Mutations in a nanobody against a Trinickia DUF971 protein

The target is a DUF971 domain-containing protein from Trinickia: METPQRIALNRTVRTLTVHWQDGRVDEFSDSTLRANCPCSACRRIRLQGGTIAIADEVAVFGIQPMGYGIQLVFSDGHSQGIYPWVYLDALAPRALVLQT

The starting nanobody, numbered sequentially along its chain, is: QVQLQESGGGLVQPGGSLRLSCAASGLVSSIYGMGWFRQAPGKEREFVAMIDKSGGSTDYADSVKGRFTISRDNGKNTVYLQMDSLKPEDTAVYYCAAALDEYVEIFPGSSSISWGQGTQVTVSS

Modelled complex:
């Protein structure tokens, strides 16, 4: 999986958009990203059959680069998640629709 | 192009208090929100508190709720972190952070957050 060309953060509508090198564009709602945070605590909750409580107005405060992906800092104070590019590709709405 | 300058760190005994300050300069009209993060040795940087550009919305990490208060000076582009009832586990380098713009496009190697240089807080008897 290649590194994206660029990433857009729109705090007004609470979306994060990945523009891939091949021209694909995947838009994620901030709440979807928060619900699918891959940190160990969030992953453990989902593996135990639970769900992560997400405020309706959760937003991405900011993005930190990690080379192989990005760290997302959320407005609810959660910042433990690092999202690898392969994870974002797998999480894309088109991929989720096909798998479910 | 926002510059952040932290101050107020130091050594304090358990149960004590410190007040951190972070002054923003440069293109301050681009600031969407400001916050504080901390990093203890050998640990990842973690969120502490944030406040939006209006000062009306704040949020805190669970570990500091009720002990820490974030506030801002309306006229000076400065945020404060009042830290009360300090514990040894609060020992860390504290970083001021500013999130820029309501809409931003970045390259993957870039950050949408402007960081200060950090100020050391040590809670030790």
């Amino acid at each position: 999986m290649e590194t994206p060309q660029r990433i857009a953060l729109n705090r007004t509508v609470r979306t994060l958009t990945v523009h891939w090198q091949d021209g694909r564009v995947d838009e994620f709602s901030d709440s979807t990203l928060r619900a699918n945070c891959p940190c160990s605590a969030c992953r453990r909750i989902r593996l135990q059959g639970g769900t992560i409580a997400i405020a309706d107005e959760v937003a991405v405060f900011g993005i930190q680069p990690m080379g192989y992906g990005i760290q997302l800092v959320f407005s609810d104070g959660h910042s433990q998640g690092i999202y690898p590019w392969v994870y974002l590709d797998a999480l894309a709405p088109r991929a989720l629709v096909l798998q479910t | 192009q926002v510059q952040l300058q932290e101050s107020g760190g130091g050594l304090v005994q358990p149960g004590g208090s410190l007040r951190l300050s972070c002054a923003a300069s440069g293109l301050v009209s681009s600031i969407y929100g400001m916050g504080w993060f901390r990093q203890a040795p050998g640990k990842e940087r973690e969120f502490v508190a944030m406040i939006d550009k209006s000062g009306g919305s704040t949020d805190y990490a669970d570990s500091v709720k009720g002990r820490f208060t974030i506030s801002r000076d309306n006229g000076k582009n400065t945020v404060y972190l009042q830290m009360d009832s300090l514990k040894p586990e609060d020992t860390a380098v504290y970083y001021c952070a500013a999130a820029l713009d309501e809409y931003v496009e970045i390259f993957p190697g870039s950050s949408s957050i402007s960081w200060g240089q950090g100020t050391q807080v040590t809670v030790s008897s």

Every structure and every effect on binding described here comes from computation, not experiment.

The first candidate carries S112Y and I113P in CDR3, and its predicted affinity goes down. In the starting design, S112 hydrogen-bonds to the backbone of target I63, while I113 rests against target G62, Q64 and V73. The variant cannot be placed reliably, so distortion of this segment by tyrosine or proline is only an inference.

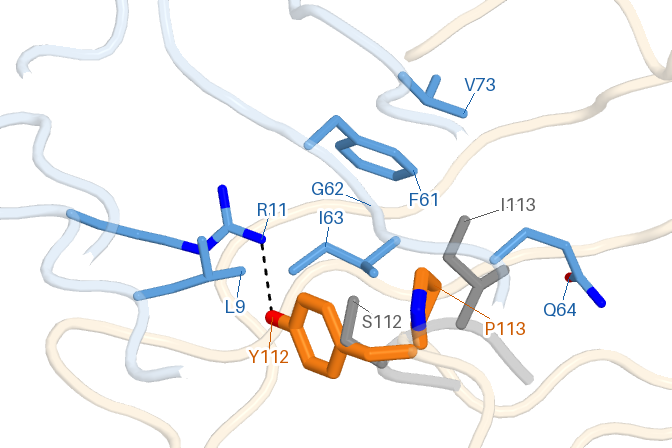
S112Y and I113P near target G62, I63, Q64 and V73, with old side chains gray, new ones orange and target residues blue. Here and below, any dashes link polar atoms that lie close in one sampled model; the text follows the consensus of the predictions, so the two can differ.

D101G with E102S, again made in the starting CDR3, is predicted to favor binding. Both positions keep their backbone hydrogen bonds to target R11, although the bond from E102 to target T12 disappears. The backbone may matter more here than the acidic side chains. This becomes the best design so far.

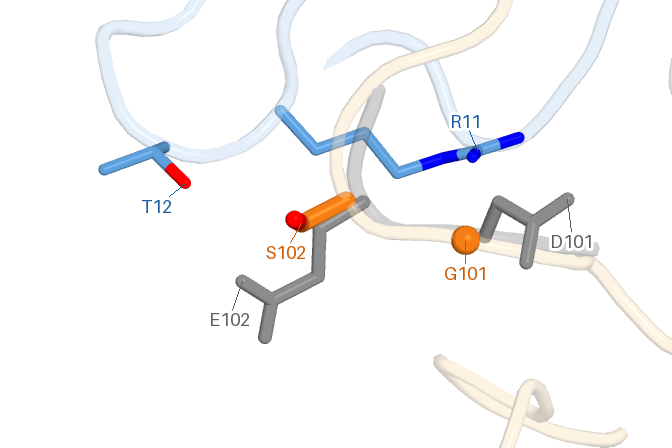
D101G and E102S beside target R11 and T12.

I106E and F107S in the binder's CDR3 weaken modelled binding. Position 106 keeps its backbone pairing with target I7 but loses its hydrophobic contact with target I63, a plausible cost of replacing isoleucine with a charged group. Position 107 only grazes the target before and after.

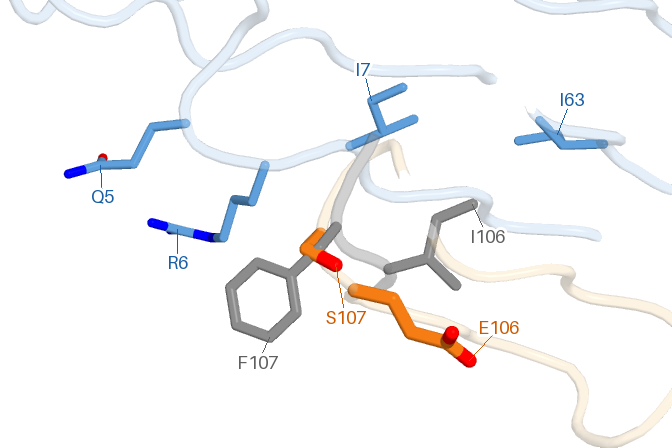
I106E and F107S with target Q5, R6, I7 and I63.

The computed effect of A99N and G101E is strongly detrimental. Beforehand, binder A99 sits against target F61 and G101 bonds through its backbone to target R11. Larger polar residues may fit this part of CDR3 poorly, but there is no dependable structure to check that against.

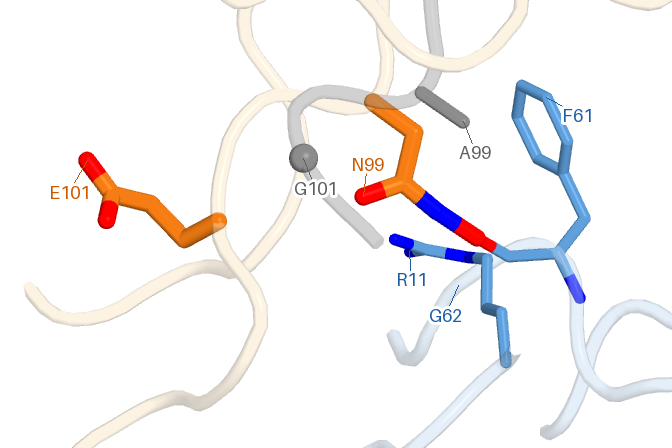
A99N and G101E near target R11, F61 and G62.

With L100W and F107P, predicted affinity is neither clearly gained nor lost, and neither mutation is kept. Tryptophan preserves the backbone bond to target R11, and proline only brushes target Q5 and R6. Neither position has much side-chain contact, which may explain the tolerance.

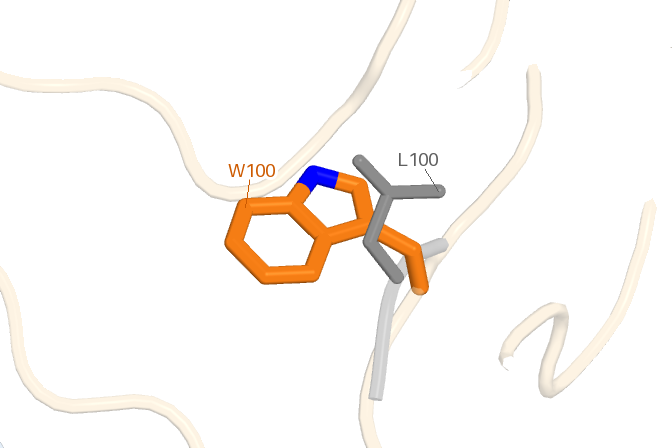
L100W, with no target residue close enough to be drawn.

Predicted affinity for the I106P and F107L variant goes down. Proline lacks the amide hydrogen used in strand pairing, and the bond from position 106 to target I7 is lost. The CDR3 strand slips: binder V104 now pairs with target I7 instead of L9, and binder S102 with target L9 instead of R11. P106 lands on target T3, P4 and W85, while L107 skims target P65. The shifted register probably fits less well.

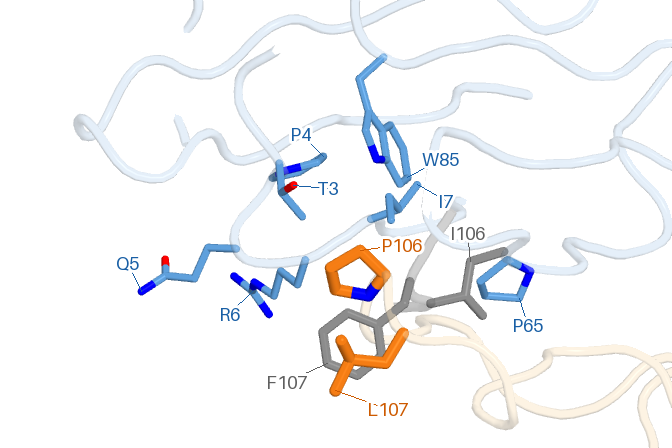
I106P and F107L near target T3, P4, I7, P65 and W85, with the old binder laid onto the new pose.

The candidate with L100R and P108I is computed to be unfavorable for binding. R100 retains the backbone bond to target R11. Binder P108 lies against target T3, P4 and W85, and isoleucine there trades T3 for I7. Proline's compact, rigid ring may suit this patch better, though the arginine could also contribute.

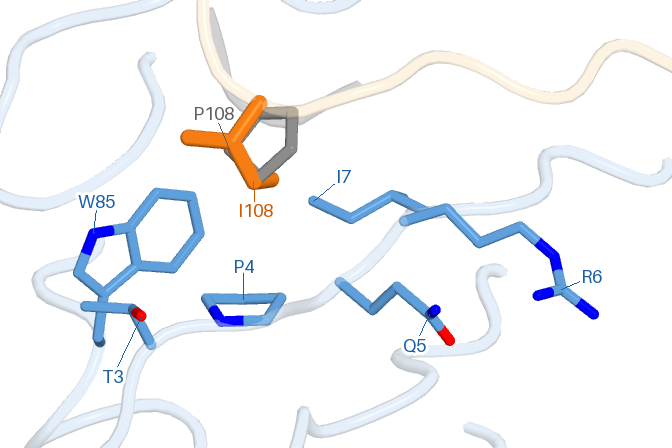
P108I among target T3, P4, I7 and W85.

I106V and G109K in the binder greatly weaken predicted binding. Valine shortens the side chain that reaches target I63, and lysine replaces a flexible glycine at the edge of target P65. Either could unsettle the loop, but the modelled complex is too uncertain to tell.

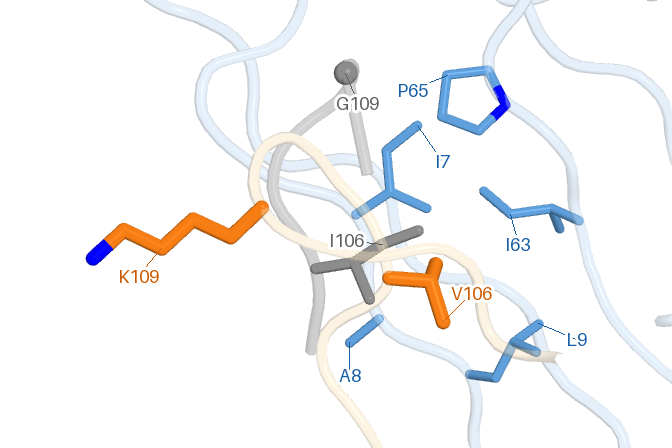
I106V and G109K near target I7, I63 and P65.

The expected effect of L100I and F107L on binding is favorable. I100 makes the same backbone bond to target R11, and L107, like the phenylalanine, hardly meets target Q5. The contacts do not explain the gain. Both mutations join D101G and E102S in the best design so far.

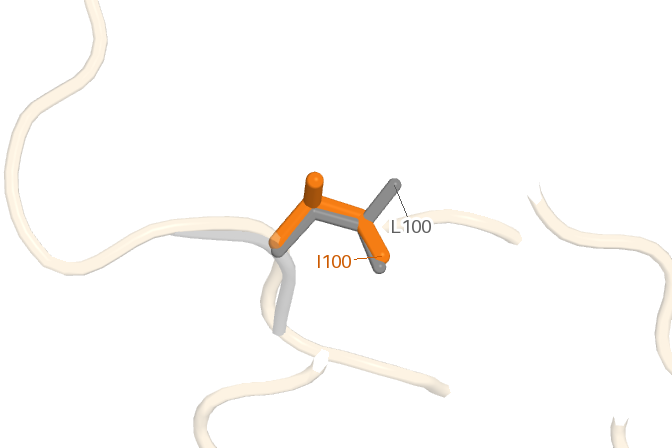
L100I, with no target residue near enough to show.

As a result of I106G and S112Y, much predicted affinity is lost. Glycine removes the side chain that meets target I63, and tyrosine puts a large ring where serine bonds to that residue's backbone. No trustworthy arrangement emerges, so a poorer hold on I63 is only a likely reading.

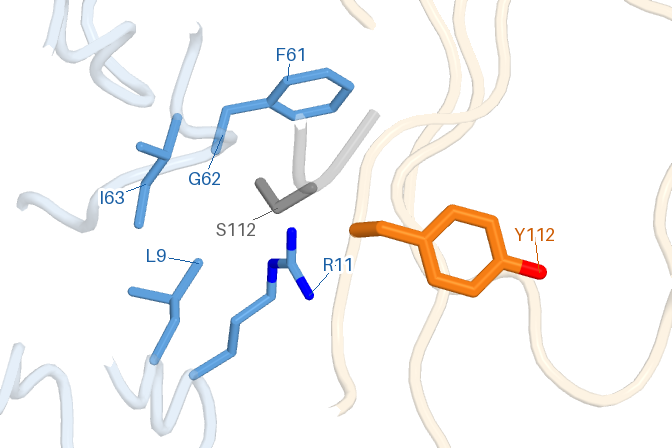
S112Y near target L9, R11 and I63, with the variant laid onto the earlier design's pose.

Predicted affinity for the S111D and I113V variant falls sharply. Binder S111 hydrogen-bonds to target Q64 and the I63 backbone, while I113 covers target G62 and Q64. Aspartate's side chain cannot donate a hydrogen bond as serine's does, and valine has less reach. Both explanations are tentative because the variant's placement is unresolved.

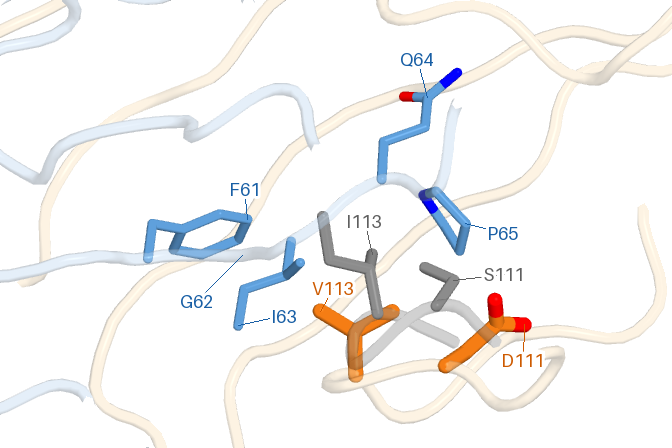
S111D and I113V beside target G62, I63 and Q64.

Y103N with S112L has an unfavorable modelled effect on binding. N103 gives up the tyrosine's contact with target A8 but hydrogen-bonds to target T12 and the R11 backbone. L112 keeps its backbone pairing with target I63 and nestles against target L9 and I63, but lacks serine's additional bond. Meanwhile binder I106 loses its packing with target I63, and binder W115 with target Q64, suggesting that the new contacts displace more useful ones.

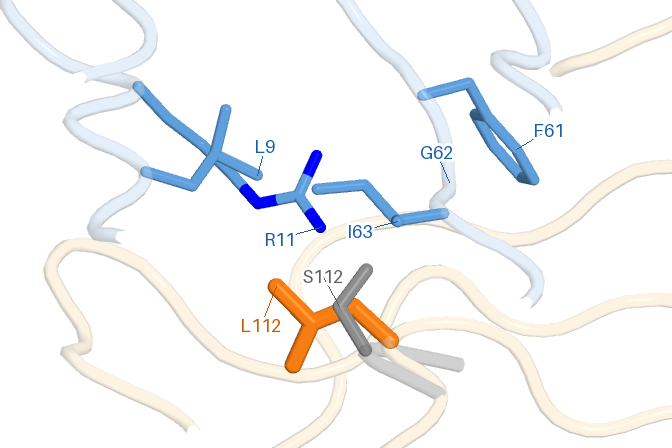
S112L with target L9, G62 and I63.

V28T in the binder's CDR1 and K53W in its CDR2 strengthen predicted binding. Neither position touches the target consistently before or after, so the contacts offer no explanation. Binder V104 even loses its packing against target L9, which suggests that contact is dispensable. Both mutations are carried into the best design so far.

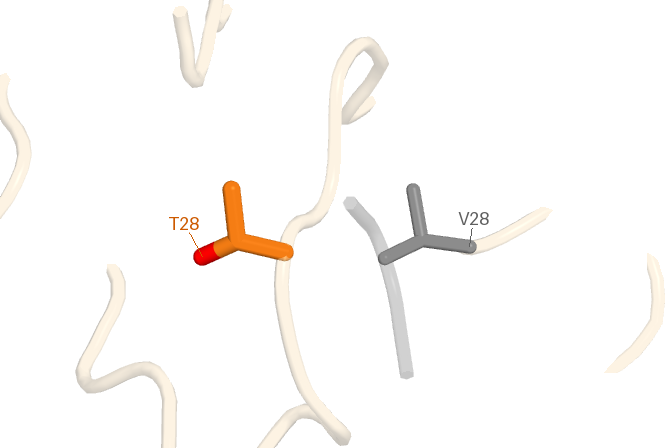
V28T, with the old binder laid onto the new pose and no target residue close enough to draw.

The computed effect of M50I and D59R in CDR2 is about neutral, and they are not kept. I50 holds the contact with target F61 but lets go of S75. R59 only skirts target A55, S75 and D76, forming no salt bridge despite its positive charge. The original contacts with S75 and D76 may be of modest value.

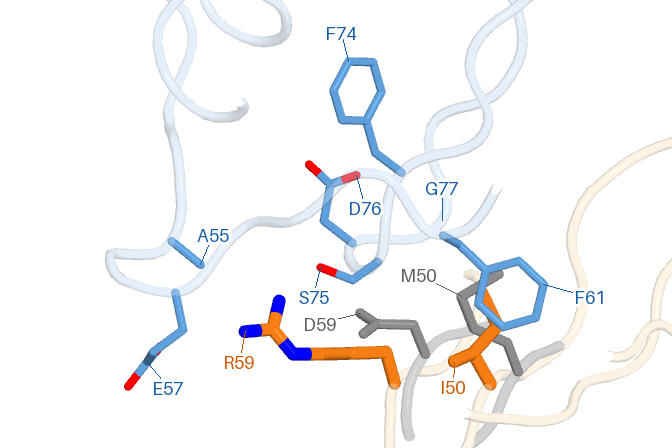
M50I and D59R near target A55, F61, S75 and D76.

As a result of Y103L and S112D, a large amount of expected affinity is lost. L103 still meets target N10 but no longer A8. D112 keeps the hydrogen bonds to target I63 and adds a salt bridge to target R11 and contact with G62, while binder I113 parts from target F61. Lost packing or the cost of partly burying a carboxylate may outweigh the salt bridge.

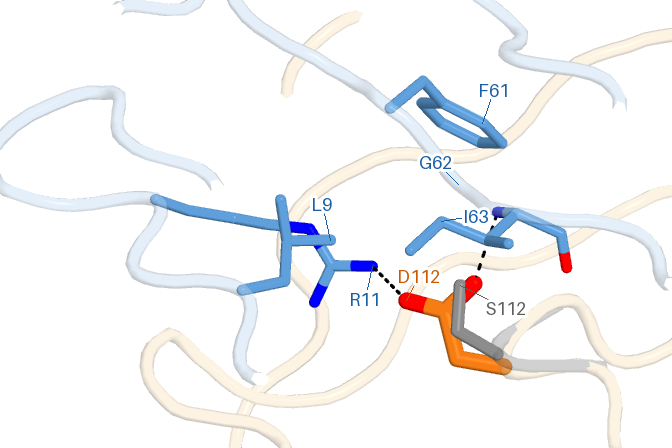
S112D beside target R11, G62 and I63.

Predicted affinity for the G33W and E105F variant drops steeply. F105 replaces the salt bridge to target R6 with packing against target R6 and H19, keeping the A8 contact. In CDR1, W33 settles onto target F61, while binder A99, M50 and D59 lose their contacts with target F61, S75 and D76, respectively. The missing charge pair, crowding by tryptophan, or both could be responsible.

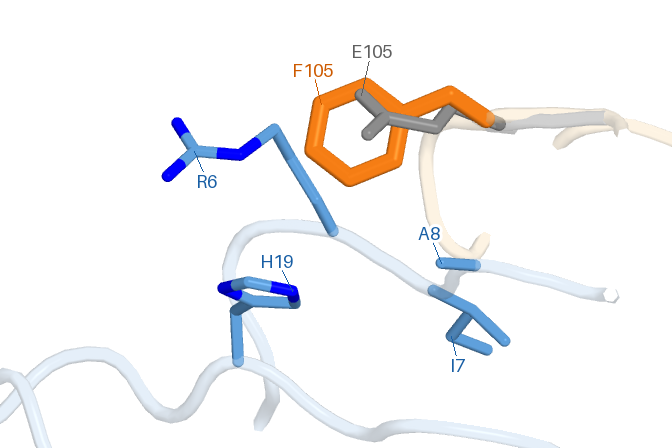
E105F with target R6, A8 and H19.

The best design overall carries V28T, K53W, L100I, D101G, E102S and F107L. It is predicted to bind far better than the start, with a confidently modelled interface, and its sequence is: QVQLQESGGGLVQPGGSLRLSCAASGLTSSIYGMGWFRQAPGKEREFVAMIDWSGGSTDYADSVKGRFTISRDNGKNTVYLQMDSLKPEDTAVYYCAAAIGSYVEILPGSSSISWGQGTQVTVSS

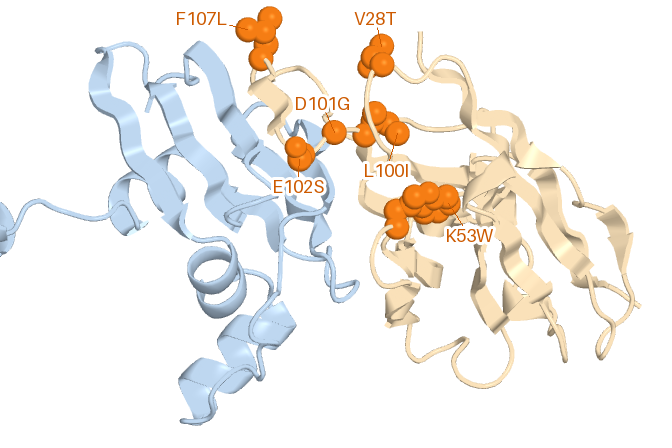
The final complex, with the target pale blue, the binder pale orange and side chains that differ from the start as orange spheres.

The predictions favor a CDR3 that pairs backbone to backbone with the target: binder S102, V104 and I106 with target R11, L9 and I7, and binder S112 with target I63. Around this they favor an aromatic Y103 over target A8 and N10, an acidic E105 facing target R6, a hydrophobic I106 against target I63, and a compact P108 by target W85. Small hydroxyl side chains suit binder positions 111 and 112, followed by isoleucine at 113. Target F61 is covered by binder Y32, M50, I113 and the small A99, while framework F37, F47 and W115 meet target V73, G77 and Q64.

Because every mutation comes paired with another, these preferences are inferences. The predicted gains come from small residues at binder positions 101 and 102, aliphatic ones at 100 and 107, and changes at 28 and 53 that make no steady contact. The predictions argue against proline within the paired strand, bulk or charge at 111 and 112, larger residues at 33 and 99, and giving up I106 or the E105 salt bridge, even where new contacts appear in exchange.